# Editing a nanobody against trehalose-phosphatase

The target, a gammaproteobacterial trehalose-phosphatase or possibly one domain of it: TALRDEIAAELTSALEALPGCEMESKEMAFALNYRQAPQQQSAVLELAQRIVQRYQLLALQLGKCVVEIKPRGVNKGEEITAFMQEAPFA

The starting nanobody: QVQLAETGGGLVQPGGARTLSCAASESLDNLVLAGWYRQAPGKPRELVAEIKSDGTTKYGDSLKGRFTISRDNAANTVNLQMNNLAPEDTALYYCNAIFDEDGERYAYWGQGTQVTVSS

Computed backbone of the complex, before any changes:
């Protein structure tokens, strides 16, 4: 989707300032990997948190040296106040 | 599922003070980051203050030490003390919070509360 591509471009651009961090665009997620640069953990987390602040249909999942940005699970029963917001992963 | 409700807005005289309160519908035990943002007409939304779970705070550059963010775990609130208010502080103020729920992090926004500083 166009919004997904926009977010991917934003993440790619932001990671240029974070040496050793990589972004993988998966079918239903972006994975921000900092395994080669563990000292960047806080910066990667801050970047990911700003994305989910802006796009309330997304959530973060934390793994070992990776942060995934993914759709909120439908089974969480959450009500989105920004009803008109476009879903980045369809 | 967390709902955030802002209170404390209204009309205030220049030089005055006001405390904004953001009440969360759930305990702050899982709070990762909370903050206050503001948006004046025709301007982008900007950071006013944020507080992390470890107590670390950060403030927007234009505030010159006039604002203080704090959290009250017993009341489930995140509060913004604003002092020496000026007309340029007139804005819609929003609460935002990120909670950790079973290894996933979710962001929530309140509906906003208007602060108007009269000339």
């Amino acid at each position: 989707t166009a919004l997904r591509d926009e977010i991917a471009a934003e993440l790619t651009s932001a990671l240029e300032a974070l040496p050793g961090c990589e972004m993988e665009s998966k079918e239903m997620a972006f994975a921000l990997n900092y395994r080669q640069a563990p000292q960047q953990q806080s910066a990667v987390l801050e970047l990911a948190q700003r994305i989910v602040q802006r796009y309330q249909l997304l959530a973060l999942q934390l793994g070992k040296c990776v942060v995934e940005i993914k759709p909120r699970g439908v089974n969480k029963g959450e009500e989105i106040t920004a009803f008109m917001q476009e879903a980045p992963f369809a | 599922q967390v709902q955030l409700a802002e209170t404390g807005g209204g009309l205030v005289q220049p030089g005055g003070a006001r405390t904004l309160s953001c009440a969360a519908s759930e305990s702050l035990d899982n709070l990762v980051l909370a903050g206050w943002y503001r948006q004046a007409p025709g301007k982008p939304r900007e950071l006013v203050a944020e507080i992390k779970s470890d107590g670390t705070t950060k403030y927007g550059d234009s505030l010159k030490g006039r604002f203080t963010i704090s959290r009250d775990n017993a009341a489930n609130t995140v509060n913004l003390q604003m002092n020496n208010l000026a007309p340029e502080d007139t804005a819609l103020y929003y609460c935002n919070a990120i909670f950790d729920e079973d290894g996933e992090r979710y962001a929530y926004w309140g509906q906003g509360t208007q602060v108007t500083v009269s000339s």

The target site combines a helical face (L45, E46, Q49, R50, V52, Q53), strand residues (A59 to L62, K70) and loop residues including Q56, R72, E78 and F83. The nanobody approaches mainly through CDR3, helped by its framework. Numbering is sequential along each chain, with no antibody scheme.

Every structure and effect here is computed, with outcomes judged by rating the predicted interface, and nothing is measured. Each variant is compared with the reference, the best design so far.

## N to D at position 96

What does a negative charge do at this CDR3 position?

Prediction: The modelled interaction gets much weaker. Binder N96 lies against target Q53 and hydrogen-bonds to it, while the variant has no reliable placement. Aspartate keeps the shape but cannot donate a side-chain hydrogen bond, which may matter here.

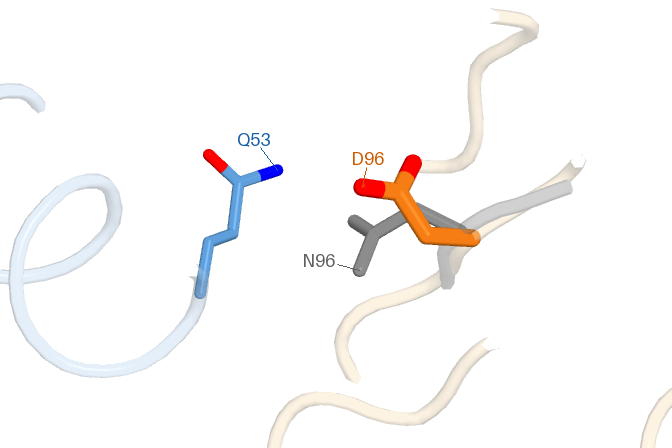
N to D at position 96, overlaid on the earlier pose by target Q53, with the old side chain gray, the new one orange and the target blue. Each close-up shows one of several predicted models, with close polar atoms joined by dashes; the text counts only contacts that most of the models share.

## N to K at position 96

How does a positive charge compare?

Prediction: The effect is strongly negative, again without a trustworthy pose. Lysine can donate hydrogen bonds, but it is long and charged. Together, these variants suggest that target Q53 favors a compact, neutral partner.

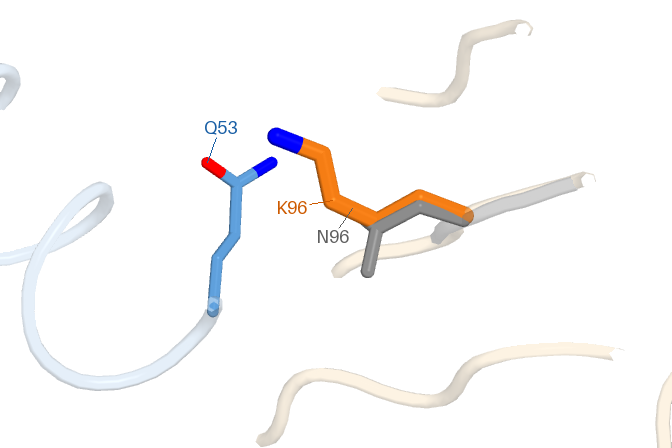
N to K at position 96, overlaid on the earlier pose by target Q53.

## L to F at position 33, Y to F at position 106

What follows from phenylalanine in both CDR1 and CDR3?

Prediction: The variant outperforms in silico and becomes the reference. Binder L33 only grazes target Q49 and Q53, whereas the broad F33 ring rests on them. Binder F106 keeps the tyrosine's packing on target A59 and R72 but loses E78.

Elsewhere, binder E50 gains a salt bridge to target R50, though binder K58 brings a like charge nearby, and binder I98 and A107 stop packing on target Q53. Fuller coverage of the helix may help, but neither edit is isolated.

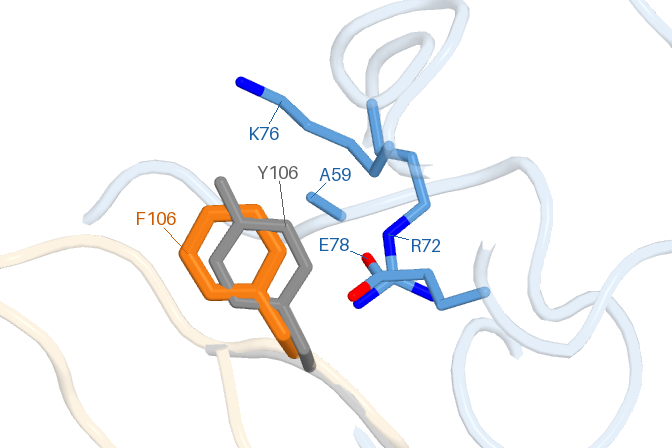
Y to F at position 106, with target A59, R72, K76 and E78.

## E to L at position 50, N to A at position 96, R to L at position 105

What if a CDR2 residue and two CDR3 residues turn nonpolar?

Prediction: The modelled interaction weakens sharply, and no dependable pose emerges. The edits remove side chains that form the salt bridge to target R50 and hydrogen bonds to target Q53 and Q49. Given the earlier results, losing binder N96 might suffice.

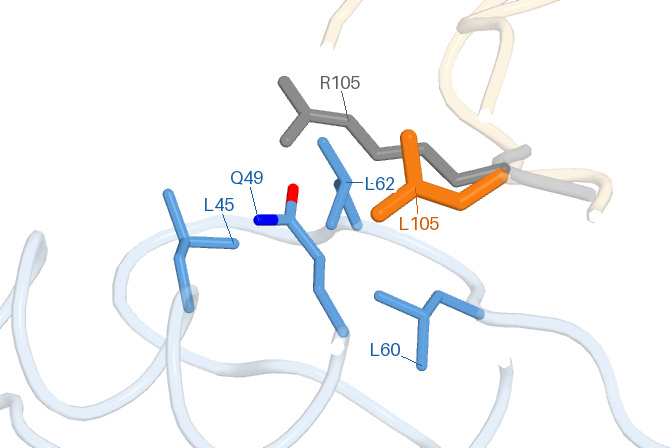
R to L at position 105, overlaid on the earlier pose by target L45, Q49, L60 and L62.

## F to L at position 33, E to D at position 104

How does leucine's return to CDR1 fare alongside a shorter CDR3 acid?

Prediction: The variant underperforms in silico. Binder L33 again only brushes target Q49 and Q53. Binder D104 keeps the salt bridge to target K70, but neighboring G103 loses its backbone hydrogen bond to target L62. Either loss could outweigh binder W109's new packing on target Q53.

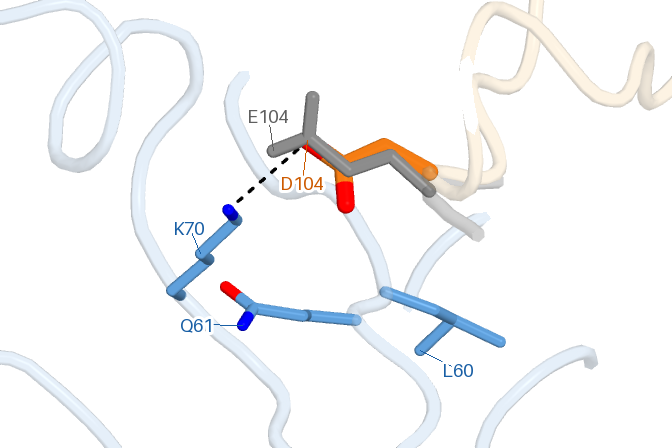
E to D at position 104, with target L60, Q61 and K70.

## I to T at position 98, F to Y at position 106, Y to I at position 108

What comes of these three CDR3 edits?

Prediction: The effect is negative. Binder I98 packs on target Q49, but the smaller, polar T98 finds no lasting contact. Binder Y106 keeps target R72 and loses A59, while position 108 stays peripheral.

Binder F33 also stops packing on target Q53, and binder A107 loses its backbone bond to target R72. New contacts from binder E104, A107 and W109 apparently do not compensate.

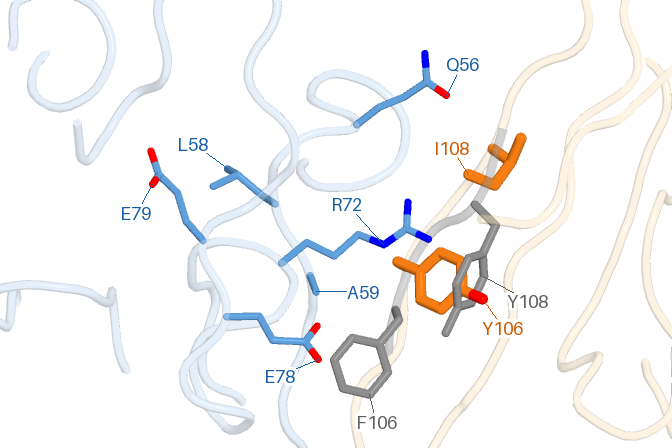
F to Y at position 106 and Y to I at position 108, with target Q56, L58, A59, R72, E78 and E79.

## D to M at position 100, F to Q at position 106

What if CDR3 trades an acid for methionine and a ring for an amide?

Prediction: The modelled interaction gets far weaker, leaving the pose uncertain. Binder D100 only skims target L62, whereas F106 lies on target A59 and R72. Losing that flat surface is a plausible cost, though either edit could be responsible.

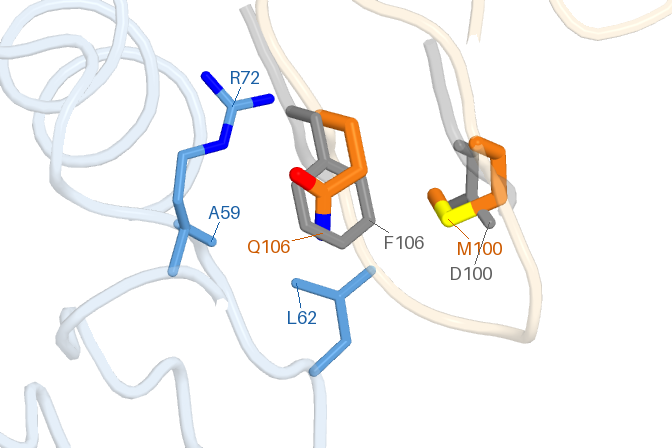
F to Q at position 106 and D to M at position 100, overlaid on the earlier pose by target A59, L62 and R72.

## D to S at position 29, K to T at position 52, R to Q at position 105

What happens with a neutral polar replacement in each CDR?

Prediction: The variant underperforms badly in silico and cannot be placed reliably. Binder D29 has no consistent contact, but K52 pairs with target E46, and R105 hydrogen-bonds to target Q49 and packs on L60 and L62. Threonine cannot make that salt bridge, and glutamine may suit the leucines poorly.

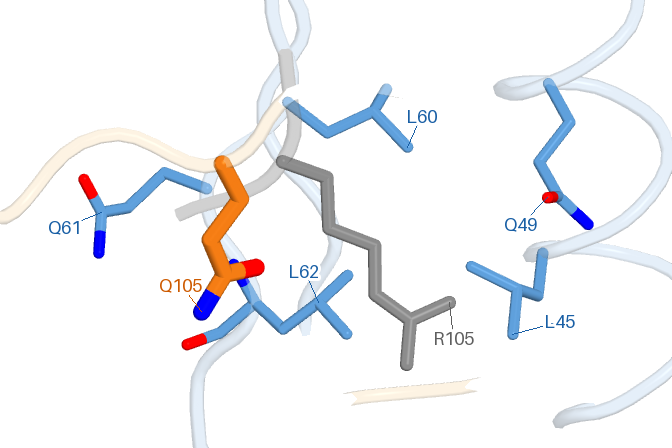
R to Q at position 105, with target L45, Q49, L60, Q61 and L62.

## I to L at position 98

Does moving a branch point matter at this CDR3 position?

Prediction: The modelled interaction gets stronger, and L98 enters the reference. Like isoleucine, it packs on target Q49, and binder F33 now also reaches target R50. Leucine branches farther from the backbone, which may let these neighbors fit the helix better.

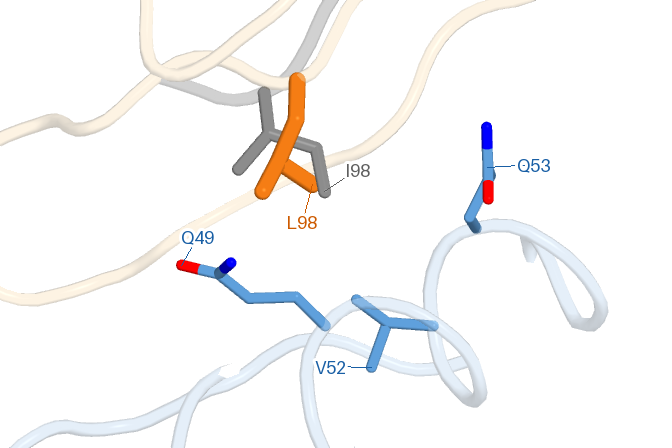
I to L at position 98, with target Q49, V52 and Q53.

## D to R at position 100

What does reversing this CDR3 charge do?

Prediction: The effect is strongly negative, with no credible pose. Binder D100 has only glancing contact with target L62, so the contacts do not explain the drop.

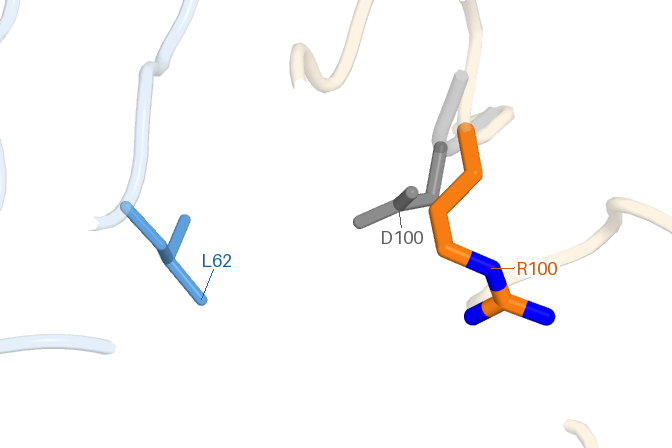
D to R at position 100, with target L62.

## N to H at position 96, D to Y at position 100, F to Q at position 106

How does CDR3 respond to gaining two rings and losing another?

Prediction: The modelled interaction weakens greatly, and the pose is unresolved. Histidine may not reproduce binder N96's bond to target Q53, and glutamine lacks the ring that covers target A59 and R72. The part played by binder Y100 cannot be separated out.

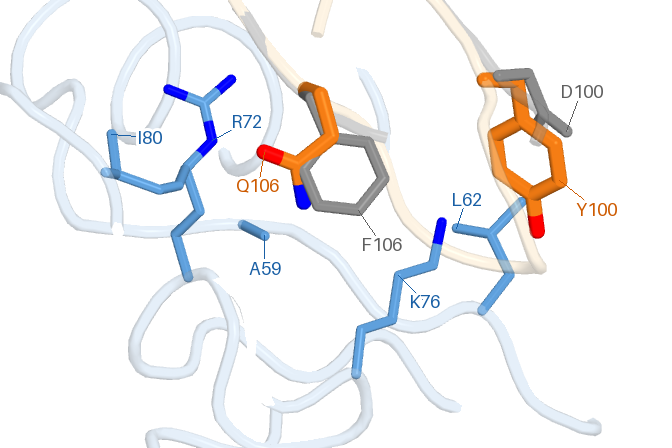
F to Q at position 106 and D to Y at position 100, overlaid on the earlier pose by target A59, L62, R72, K76 and I80.

## D to R at position 100, G to M at position 103, R to M at position 105

What if the same charge reversal comes with two CDR3 methionines?

Prediction: The effect is positive, and all three edits join the reference. Binder M103 keeps glycine's backbone bond to target L62, adds packing there and gains a backbone hydrogen bond to target Q61. Binder M105 gives up arginine's hydrogen bond to target Q49 and its packing on L62. It keeps the backbone bond to target L60 and packs on L45, Q49 and L60.

Binder R100 remains marginal and fares badly alone, so the gain probably comes from one or both methionines, whose flexible nonpolar chains suit this leucine-rich patch. Removing R105 might also make the new positive charge tolerable.

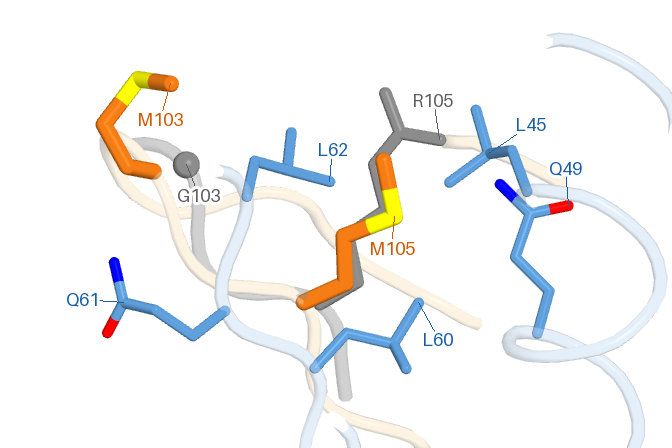
R to M at position 105 and G to M at position 103, with target L45, Q49, L60, Q61 and L62.

## M to Y at position 103, F to N at position 106

What if CDR3 takes a ring at one position and an amide at another?

Prediction: The variant underperforms in silico by a wide margin. Binder Y103 merely brushes target L60 and Q61, losing methionine's hydrogen bonds and its packing on L62. Binder N106 touches and hydrogen-bonds to target R72 but leaves A59.

Although binder E104 gains packing, binder F33 loses target R50 and binder K52 loses its salt bridge to target E46. The disturbance seems to spread from strand to helix.

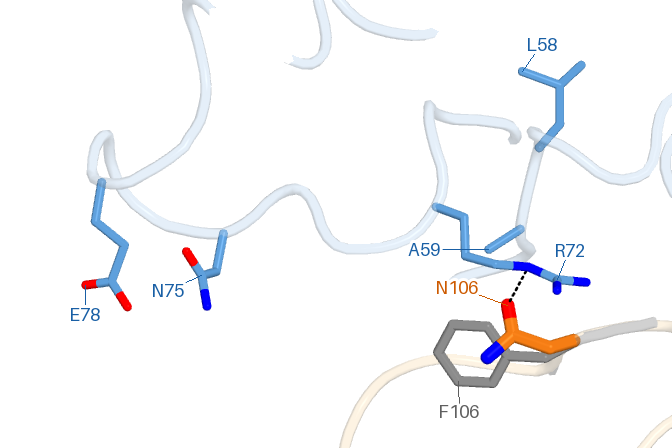
F to N at position 106, with target L58, A59, R72, N75 and E78.

## L to Y at position 98, E to M at position 104

How does CDR3 take a bulkier side chain and one fewer acid?

Prediction: The modelled interaction gets much weaker, with no convincing pose. Tyrosine may crowd the spot where binder L98 meets target Q49, and methionine cannot replace binder E104's salt bridge to target K70. Either could account for the result.

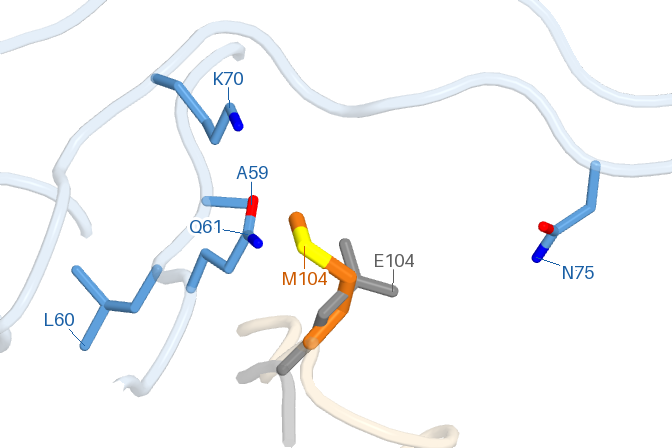
E to M at position 104, with target A59, L60, Q61, K70 and N75.

## A to V at position 107

What does a little more bulk do late in CDR3?

Prediction: The effect is strongly negative. Binder V107 keeps alanine's backbone bond to target R72 and adds packing on target Q53 and Q56, while binder K58 moves away from the like-charged target R50. These changes look helpful and leave the result unexplained, though a branched side chain might strain the loop.

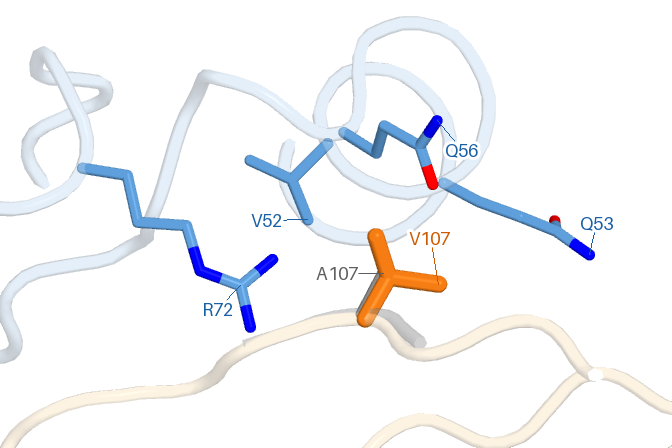
A to V at position 107, with target V52, Q53, Q56 and R72.

## L to V at position 98

How does a shorter nonpolar residue compare here?

Prediction: The variant underperforms in silico. Binder V98 loses leucine's steady contact with target Q49. Like threonine earlier, it seems too short to reach the helix.

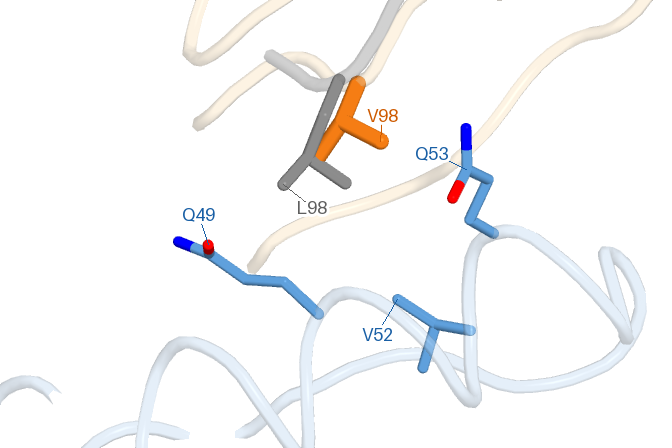
L to V at position 98, with target Q49, V52 and Q53.

## What this target wants from a binder

The best design carries F33, L98, R100, M103, M105 and F106. It far outperforms the start in silico, and its interface is predicted with confidence.

Its sequence: QVQLAETGGGLVQPGGARTLSCAASESLDNLVFAGWYRQAPGKPRELVAEIKSDGTTKYGDSLKGRFTISRDNAANTVNLQMNNLAPEDTALYYCNALFREDMEMFAYWGQGTQVTVSS

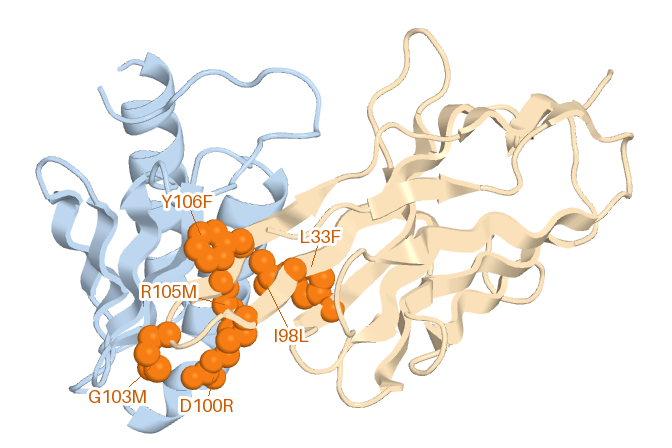
The final complex, with the target pale blue, the binder pale orange and side chains that differ from the start as orange spheres.

Along the target helix, the predictions favor a compact, neutral amide at binder position 96, which joins framework Y37 and W109 in hydrogen-bonding to target Q53. They favor leucine at 98 against target Q49 and, with less direct evidence, phenylalanine at 33.

Along the strand, they favor backbone pairing with target L60 and L62, methionines at binder 103 and 105, phenylalanine at 106 over target A59 and R72, and a small alanine at 107. Binder E50, K52 and E104 supply complementary charges for target R50, E46 and K70, though none is tested alone.

The predictions argue against charge at binder 96, short side chains at 98, valine at 107 and arginine at 100 on its own. Amides at 106 and tyrosines at 98 or 103 also look unfavorable, but appear only alongside other edits.